Review of a minibinder against the hydrogenase maturation factor HypA

The starting binder covered an exposed strand of HypA, a hydrogenase maturation factor from Pseudomonadota, along with one face of its first helix and nearby loops. All structures and binding outcomes described here were estimated by computation, and none was measured.

Target sequence: MSLTEGVVRILEDQAAEHGFTRVKTVWLEIGELSTVVPESMEFCFDAVARGNPLTEGAKLEIIRVPGTAWCMDCSKSVHVTSRVDLCPDCGGAKLAVTTGEEMRIKEMEVE

Starting binder, 74 residues: HRVNFEKNSKANQELLRLLKQELKERLKIYASGDEEKFKRKYGDDDYEKFKKIYRLVMKKQFKSYSELEAYLAQ

Co-folded model of the target and the binder:
Amino acid sequence: MSLTEGVVRILEDQAAEHGFTRVKTVWLEIGELSTVVPESMEFCFDAVARGNPLTEGAKLEIIRVPGTAWCMDCSKSVHVTSRVDLCPDCGGAKLAVTTGEEMRIKEMEVE
Amino acid sequence: HRVNFEKNSKANQELLRLLKQELKERLKIYASGDEEKFKRKYGDDDYEKFKKIYRLVMKKQFKSYSELEAYLAQ
């Protein structure tokens, strides 16, 4: 079972709870530091959504969230591309990741 | 009609649970060494990204797969 099959199940539960019958668009935030590949998610979602009256033709919109970390040596926020990067300014390893690790549903357009 | 979701909403709590489950499954398959099984189930691009992250994390010398799993699930 794929993560995208689970997402569609979440949409079904939400439809039952809130009474909507059709999903037009799902805005999904994916952090730059996440292990999830956005293109893979889009592809799998299209495949899983077909044949389901709730999600047929629904569009998955990916919002990338930049990876940032607090550098304890520089006392500032820096951009990072992995959870194990060194500080791009000072080369220090004392980084605390602050954004870019998460995946969440931000918003949906429904009928 | 638009519906907004908070990070701590029921939907996003379930999504986080599903993501953690999938990362555990990916780690088990990756640790088995069966590259083709991983690629068939998750795709070539996902394998390469997971491999890169795993190698970088292991340079930090994690003491257990559970510690690595927790790191990757964040």

The binder's first five residues formed a strand that paired with the target's Lys106, Met108 and Val110. Its first helix lay against target Leu3, Ile10 and Met103, and its third helix reached target Thr35 and Val37. Each variant was made from the current lead, initially this design.

The first variant had lysine in place of Glu22, which touched target Leu3, and isoleucine in place of Leu72, which had no steady contact. The pair was predicted to be unfavorable for binding. Lys22 hydrogen-bonded to the backbone of target Met1 and met Ser2, while the binder's Asp46 let go of target Val37 and Ser40. Neither substitution could be blamed alone, and both were dropped.

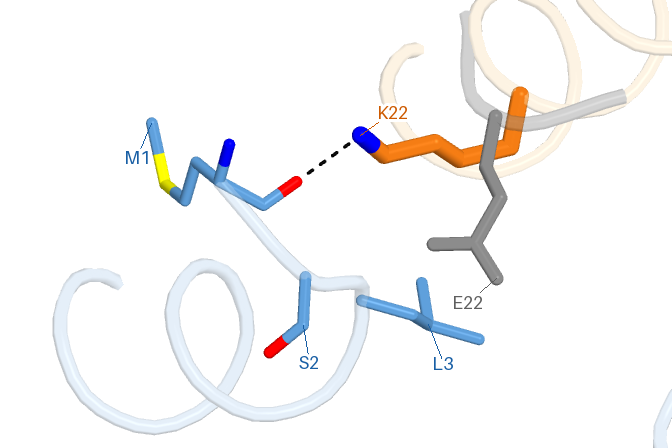
Lysine (orange) in place of Glu22 (gray), with target Met1, Ser2 and Leu3 (blue). Here and below, any dashes link polar atoms that lie close in one sampled model; only those that persist from model to model count as bonds in the text.

Arginine in place of Leu15, which lay against target Ile10, Met103 and Arg104, came with asparagine in place of Asp46, which touched target Val37 and Ser40. With these introduced, the modelled complex was far weaker, and the binder could not be placed reliably. A charge forced onto a largely nonpolar surface was a plausible cause, though the asparagine may have contributed.

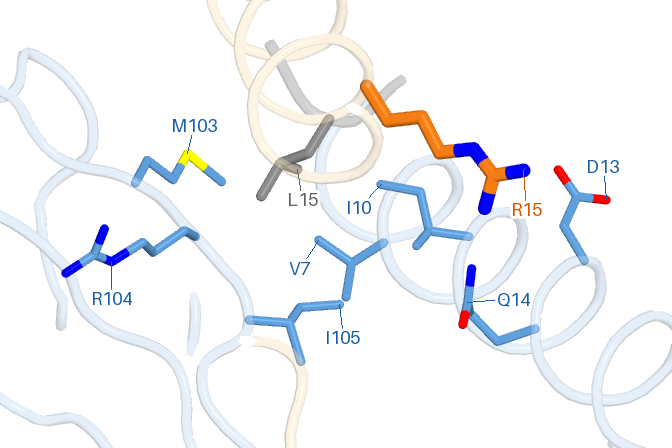
Arginine in place of Leu15, with target Ile10, Met103, Arg104 and Ile105.

Next came leucine in place of Phe5, which touched target Gln14 and Ile105 through Met108, and phenylalanine in place of Tyr71, which grazed target Val84. No effect on affinity was expected, and the current lead stood. Leu5 kept the backbone hydrogen bonds and still reached target Ile105 and Met108, which may have been enough to replace the ring.

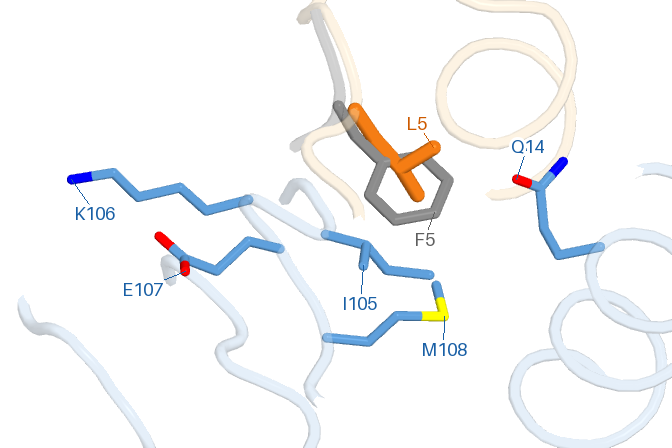
Leucine in place of Phe5, with target Gln14, Ile105 and Met108.

One variant combined serine in place of Glu22, lysine in place of Glu25, phenylalanine in place of Lys49 and isoleucine in place of Ala73. Glu22 had touched target Leu3, and Lys49 had hydrogen-bonded to the target backbone at Ser34 and Val36. In silico, affinity was on par with the current lead, which was retained. Phe49 rested on target Thr35 without those bonds, suggesting that they were dispensable or their loss was offset.

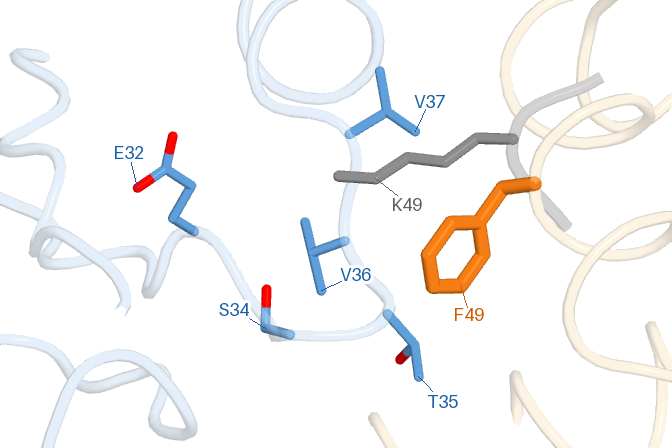
Phenylalanine in place of Lys49, with target Ser34 through Val37.

Arginine went in place of both Asn4, beside target Glu107, and Glu14, beside target Ile10. It seemed from the prediction that this left affinity far higher, and the variant became the current lead. The arginines kept the same neighbors, but the binder shifted: its Val3 gained target His18 and Phe20, and its Leu15 moved from target Met103 and Arg104 toward Val7. Positive charge probably suited the acidic target strand, although neither arginine was tested alone.

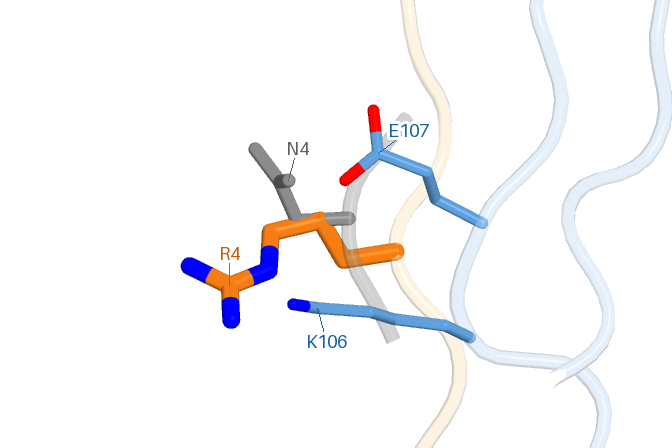
Arginine in place of Asn4, with target Lys106 and Glu107.

Alanine in place of Arg4 and aspartate in place of Phe5, both against the target strand, were joined by leucine in place of Ala11, which grazed target Ile10 and Gln14, and arginine in place of Lys49, now on target Phe43. The set was predicted to be highly unfavorable for binding and gave no trustworthy complex. Burying a carboxylate beside target Ile105 and Met108 was one likely cost.

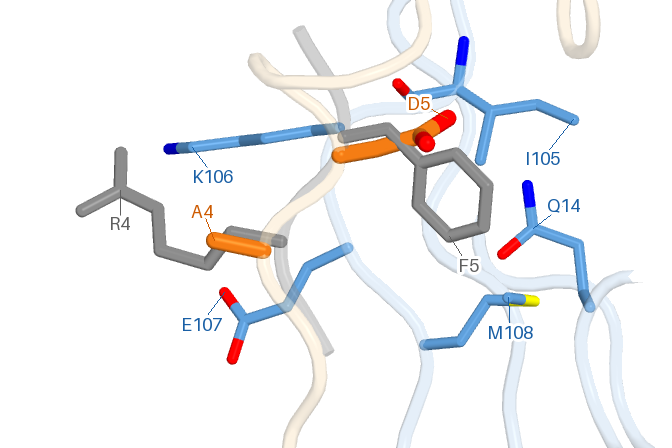
Aspartate in place of Phe5 and alanine in place of Arg4, with target Gln14 and Ile105 through Met108.

Lysine in place of Arg2 was paired with glycine in place of Lys49. Arg2 had lain on target Trp27 and formed salt bridges with Glu107 and Glu109, while the binder's Lys49 had touched target Phe43. With both introduced, the predicted complex was much weaker. Lys2 lost the bridge to target Glu109, Gly49 made no steady contact, and the binder shifted. Lysine probably could not span both carboxylates as arginine had, and glycine may have loosened the third helix.

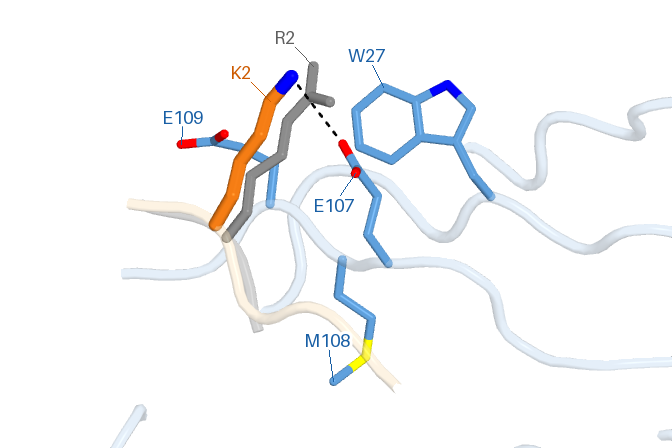
Lysine in place of Arg2, with target Trp27, Glu107 and Glu109.

Glutamate was put in place of both Gln21, on target Leu3, and Lys60, on target Val37. The expected effect on affinity was negligible, and neither was kept. Glu21 held its contact, while Glu60 sat near the like charge of target Glu39. Solvent may have softened that repulsion.

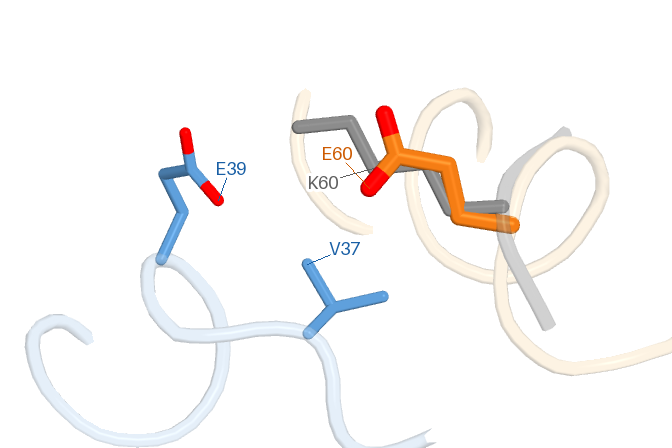
Glutamate in place of Lys60, with target Val37 and Glu39.

Another variant had glutamine in place of Asn12, which hydrogen-bonded to the backbone of target Ile105, and phenylalanine in place of Arg26, which touched target Phe43 near Arg50. Away from the interface it had leucine in place of Lys37 and glutamate in place of Ser66. In silico, affinity improved, making this the current lead. Gln12 kept the hydrogen bond, and Phe26 covered target Phe43, Cys44 and Ala47. Trading charge repulsion for nonpolar contact was the likeliest explanation, though it was not isolated.

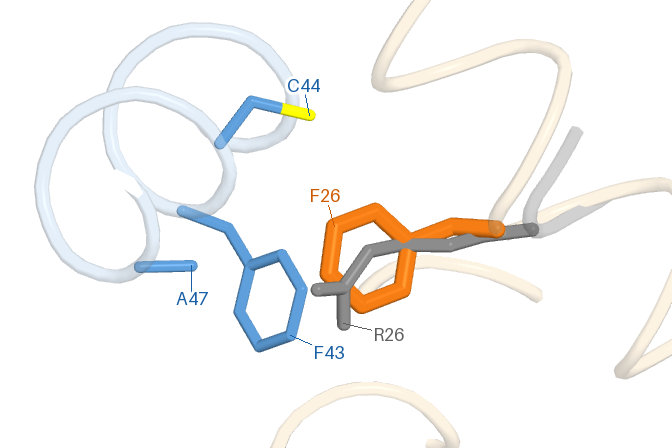
Phenylalanine in place of Arg26, with target Phe43, Cys44 and Ala47.

Arginine in place of Leu16, which touched target Met103, accompanied serine in place of Leu23, which sat against target Ser40, Met41 and Cys44. These appeared to leave predicted affinity far lower. Arg16 formed a salt bridge with target Glu102 and Ser23 hydrogen-bonded to target Thr35, but the binder moved and its Val3 lost target His18, Phe20 and Val110. The new polar bonds apparently could not repay the lost nonpolar burial.

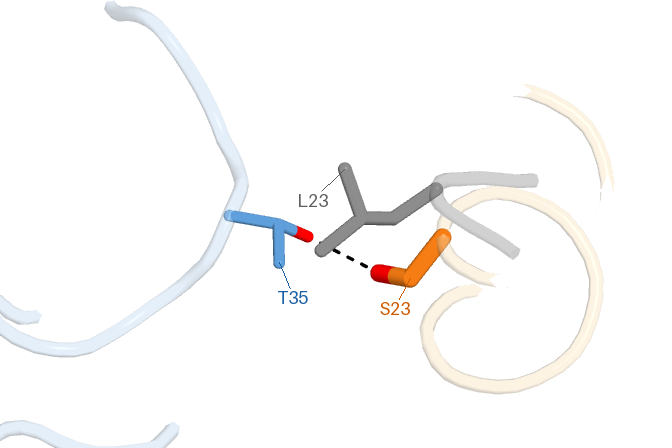
Serine in place of Leu23, with target Thr35 and the old binder laid onto the new pose.

Valine in place of Leu23, on that same target patch, was tried with aspartate in place of Glu6, which brushed target Arg104. The combination was computed to be unfavorable for binding. Val23 kept leucine's partners, but the binder's Phe26 lost target Ala47. Valine, shorter and less suited to a helix, may have seated this segment less well.

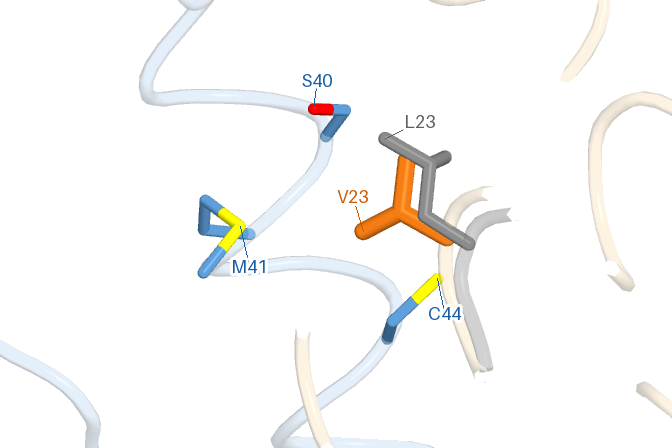
Valine in place of Leu23, with target Ser40, Met41 and Cys44.

Methionine in place of Phe5, along target Ile105 through Met108, came with phenylalanine in place of Leu23, against target Ser40, Met41 and Cys44. Once they were introduced, the modelled complex was weaker. Met5 lost target Glu107 and Met108, and the binder's Val3 also lost side-chain contact with that methionine, while Phe23 kept its neighbors. Poorer coverage of target Met108, which leucine had preserved, was a possible cause, as was the bulk of Phe23.

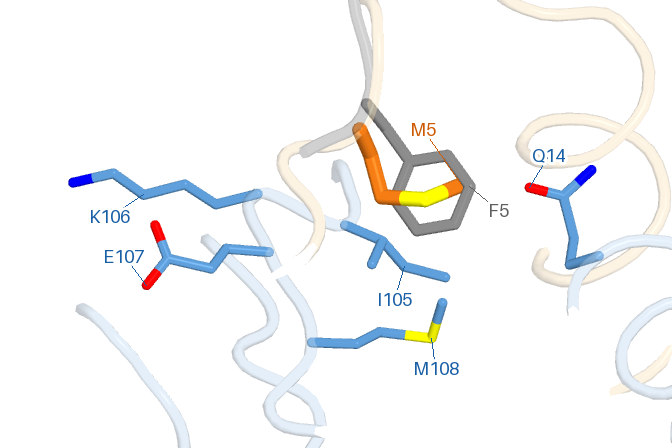
Methionine in place of Phe5, with target Ile105 through Met108.

Isoleucine went in place of Leu15, among target Val7, Ile10, Leu11 and Ile105, and glutamate in place of Leu56, on target Val37 and Glu39. Computed affinity was level with the current lead, which stayed. Ile15 lost only target Val7, and Glu56 still touched target Val37. The hollow around binder position 15 seemed to accept a similar aliphatic side chain.

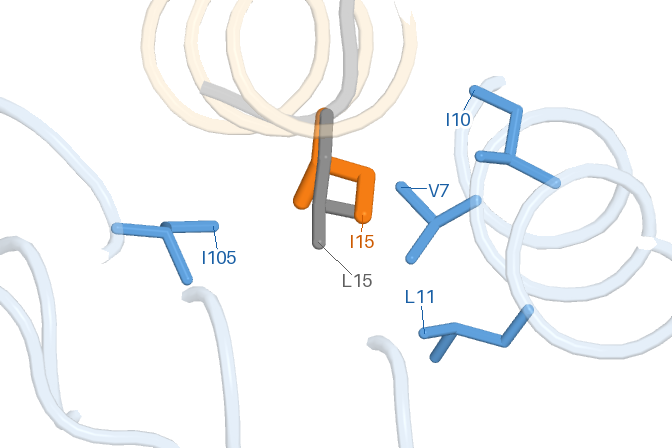
Isoleucine in place of Leu15, with target Val7, Ile10, Leu11 and Ile105.

A further variant had tryptophan in place of His1, valine in place of Ala11, glutamine in place of Lys20 and lysine in place of Phe26. The old residues had touched target Val110, Gln14, Met103 and the Phe43 patch, respectively. The set seemed to leave modelled affinity much lower. In a shifted complex, Trp1 and Val11 gained neighbors, but Gln20 had none and Lys26 only skimmed target Thr35. Losing the ring on the Phe43 patch probably outweighed the gains.

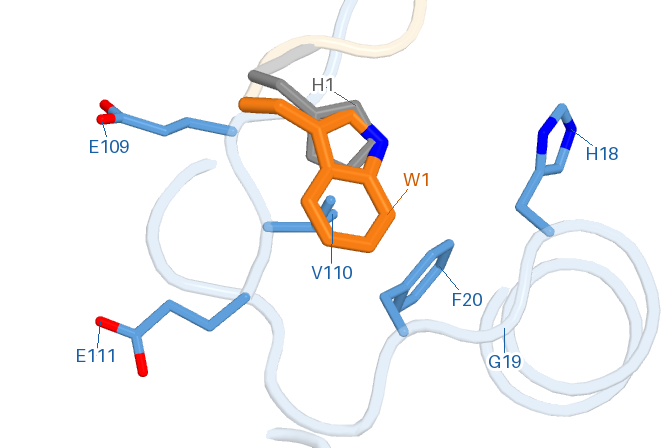
Tryptophan in place of His1, with target Phe20, Val110 and Glu111.

Leucine in place of Lys20, which touched target Met103, was combined with lysine in place of Glu22, by now against target Leu3, Cys44 and Val48. Together they appeared to raise predicted affinity, and the variant became the current lead. Leu20 met target Met41, the binder's Leu19 gained target Phe45, and Lys22 kept glutamate's neighbors. Added nonpolar burial was the likely benefit. Lys22 had earlier been part of a losing pair in different surroundings, so its own contribution remained unclear.

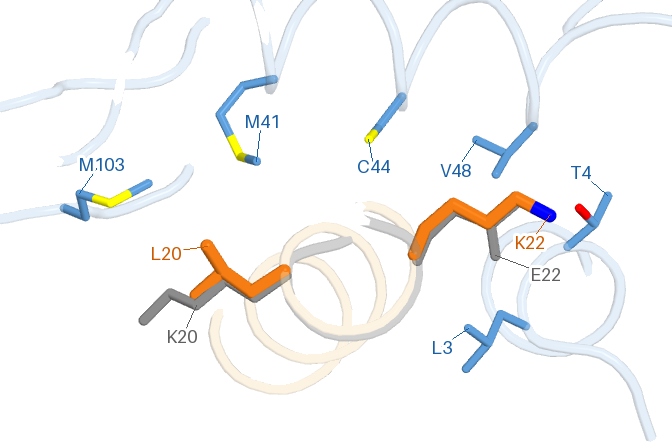
Leucine in place of Lys20 and lysine in place of Glu22, with target Leu3, Met41, Cys44, Val48 and Met103.

Glutamine in place of Arg4, by then salt-bridged to target Glu107, and tyrosine in place of Phe5, on the target strand, came with methionine in place of Arg14, which grazed target Ile10, and leucine in place of Phe26, on the target's Phe43 patch. These were predicted to be unfavorable for binding. Tyr5 added a hydrogen bond to target Gln14 and Met14 settled on target Ile10, but Gln4 lost the salt bridge and Leu26 lost target Cys44 and Ala47. Those losses plausibly dominated.

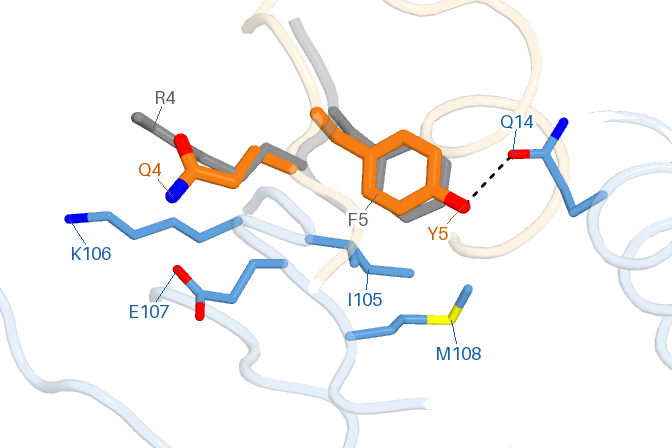
Tyrosine in place of Phe5 and glutamine in place of Arg4, with target Gln14, Glu107 and Met108.

Isoleucine in place of His1, which hydrogen-bonded to target Glu109 and Val110, was paired with tyrosine in place of Leu15, among target Val7, Ile10, Leu11 and Ile105. With these substitutions, the predicted complex was weaker. Tyr15 kept the same partners, but binder positions 1 and 2 lost their bonds to target Glu109, and Val3 left target His18 and Phe20. Either substitution could have unsettled the strand.

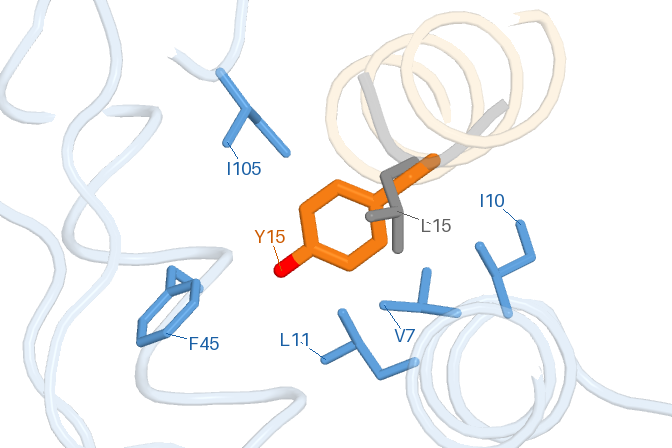
Tyrosine in place of Leu15, with target Val7, Ile10, Leu11, Phe45 and Ile105.

The best design overall carried Arg4, Gln12, Arg14, Leu20, Lys22, Phe26, Leu37 and Glu66. It was predicted to bind far better than the starting design, with a confidently modelled interface.

Final binder: HRVRFEKNSKAQQRLLRLLLQKLKEFLKIYASGDEELFKRKYGDDDYEKFKKIYRLVMKKQFKSYEELEAYLAQ

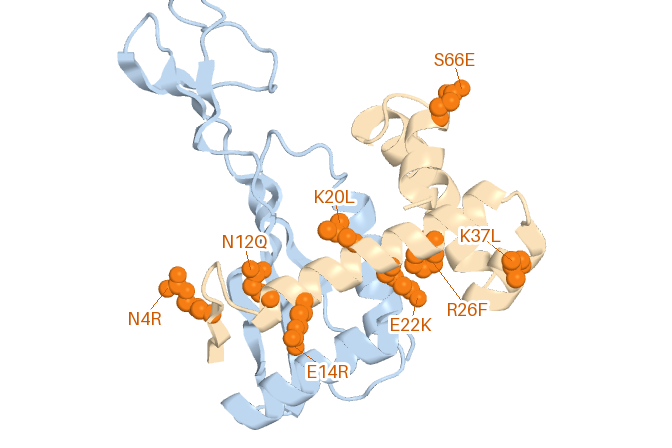
The final complex, with the target pale blue, the binder pale orange and side chains that differ from the start as orange spheres.

The predictions favored a binder strand paired with the target's Lys106 to Val110. On one face, arginines at binder positions 2 and 4 met target Glu107 and Glu109. On the other, valine at 3 reached target His18 and Phe20, and phenylalanine or leucine at 5 covered target Ile105 and Met108. Along the binder's first helix, they favored an amide at 12 for the backbone of target Ile105, leucine or isoleucine at 15, leucines at 16, 20 and 23 for target Met103, Met41 and Cys44, and phenylalanine at 26 for the target's Phe43 patch. The third helix was more tolerant, accepting glutamate at 56 or 60.

The predictions disfavored charged or small polar residues at binder positions 5, 15, 16, 23 and 26, as well as variants that resized Leu23 or paired lysine at 2 with glycine at 49. Because every variant combined substitutions, these preferences remained inferences, but new polar bonds repeatedly failed to rescue predicted affinity when the strand or the nonpolar helix face lost its fit.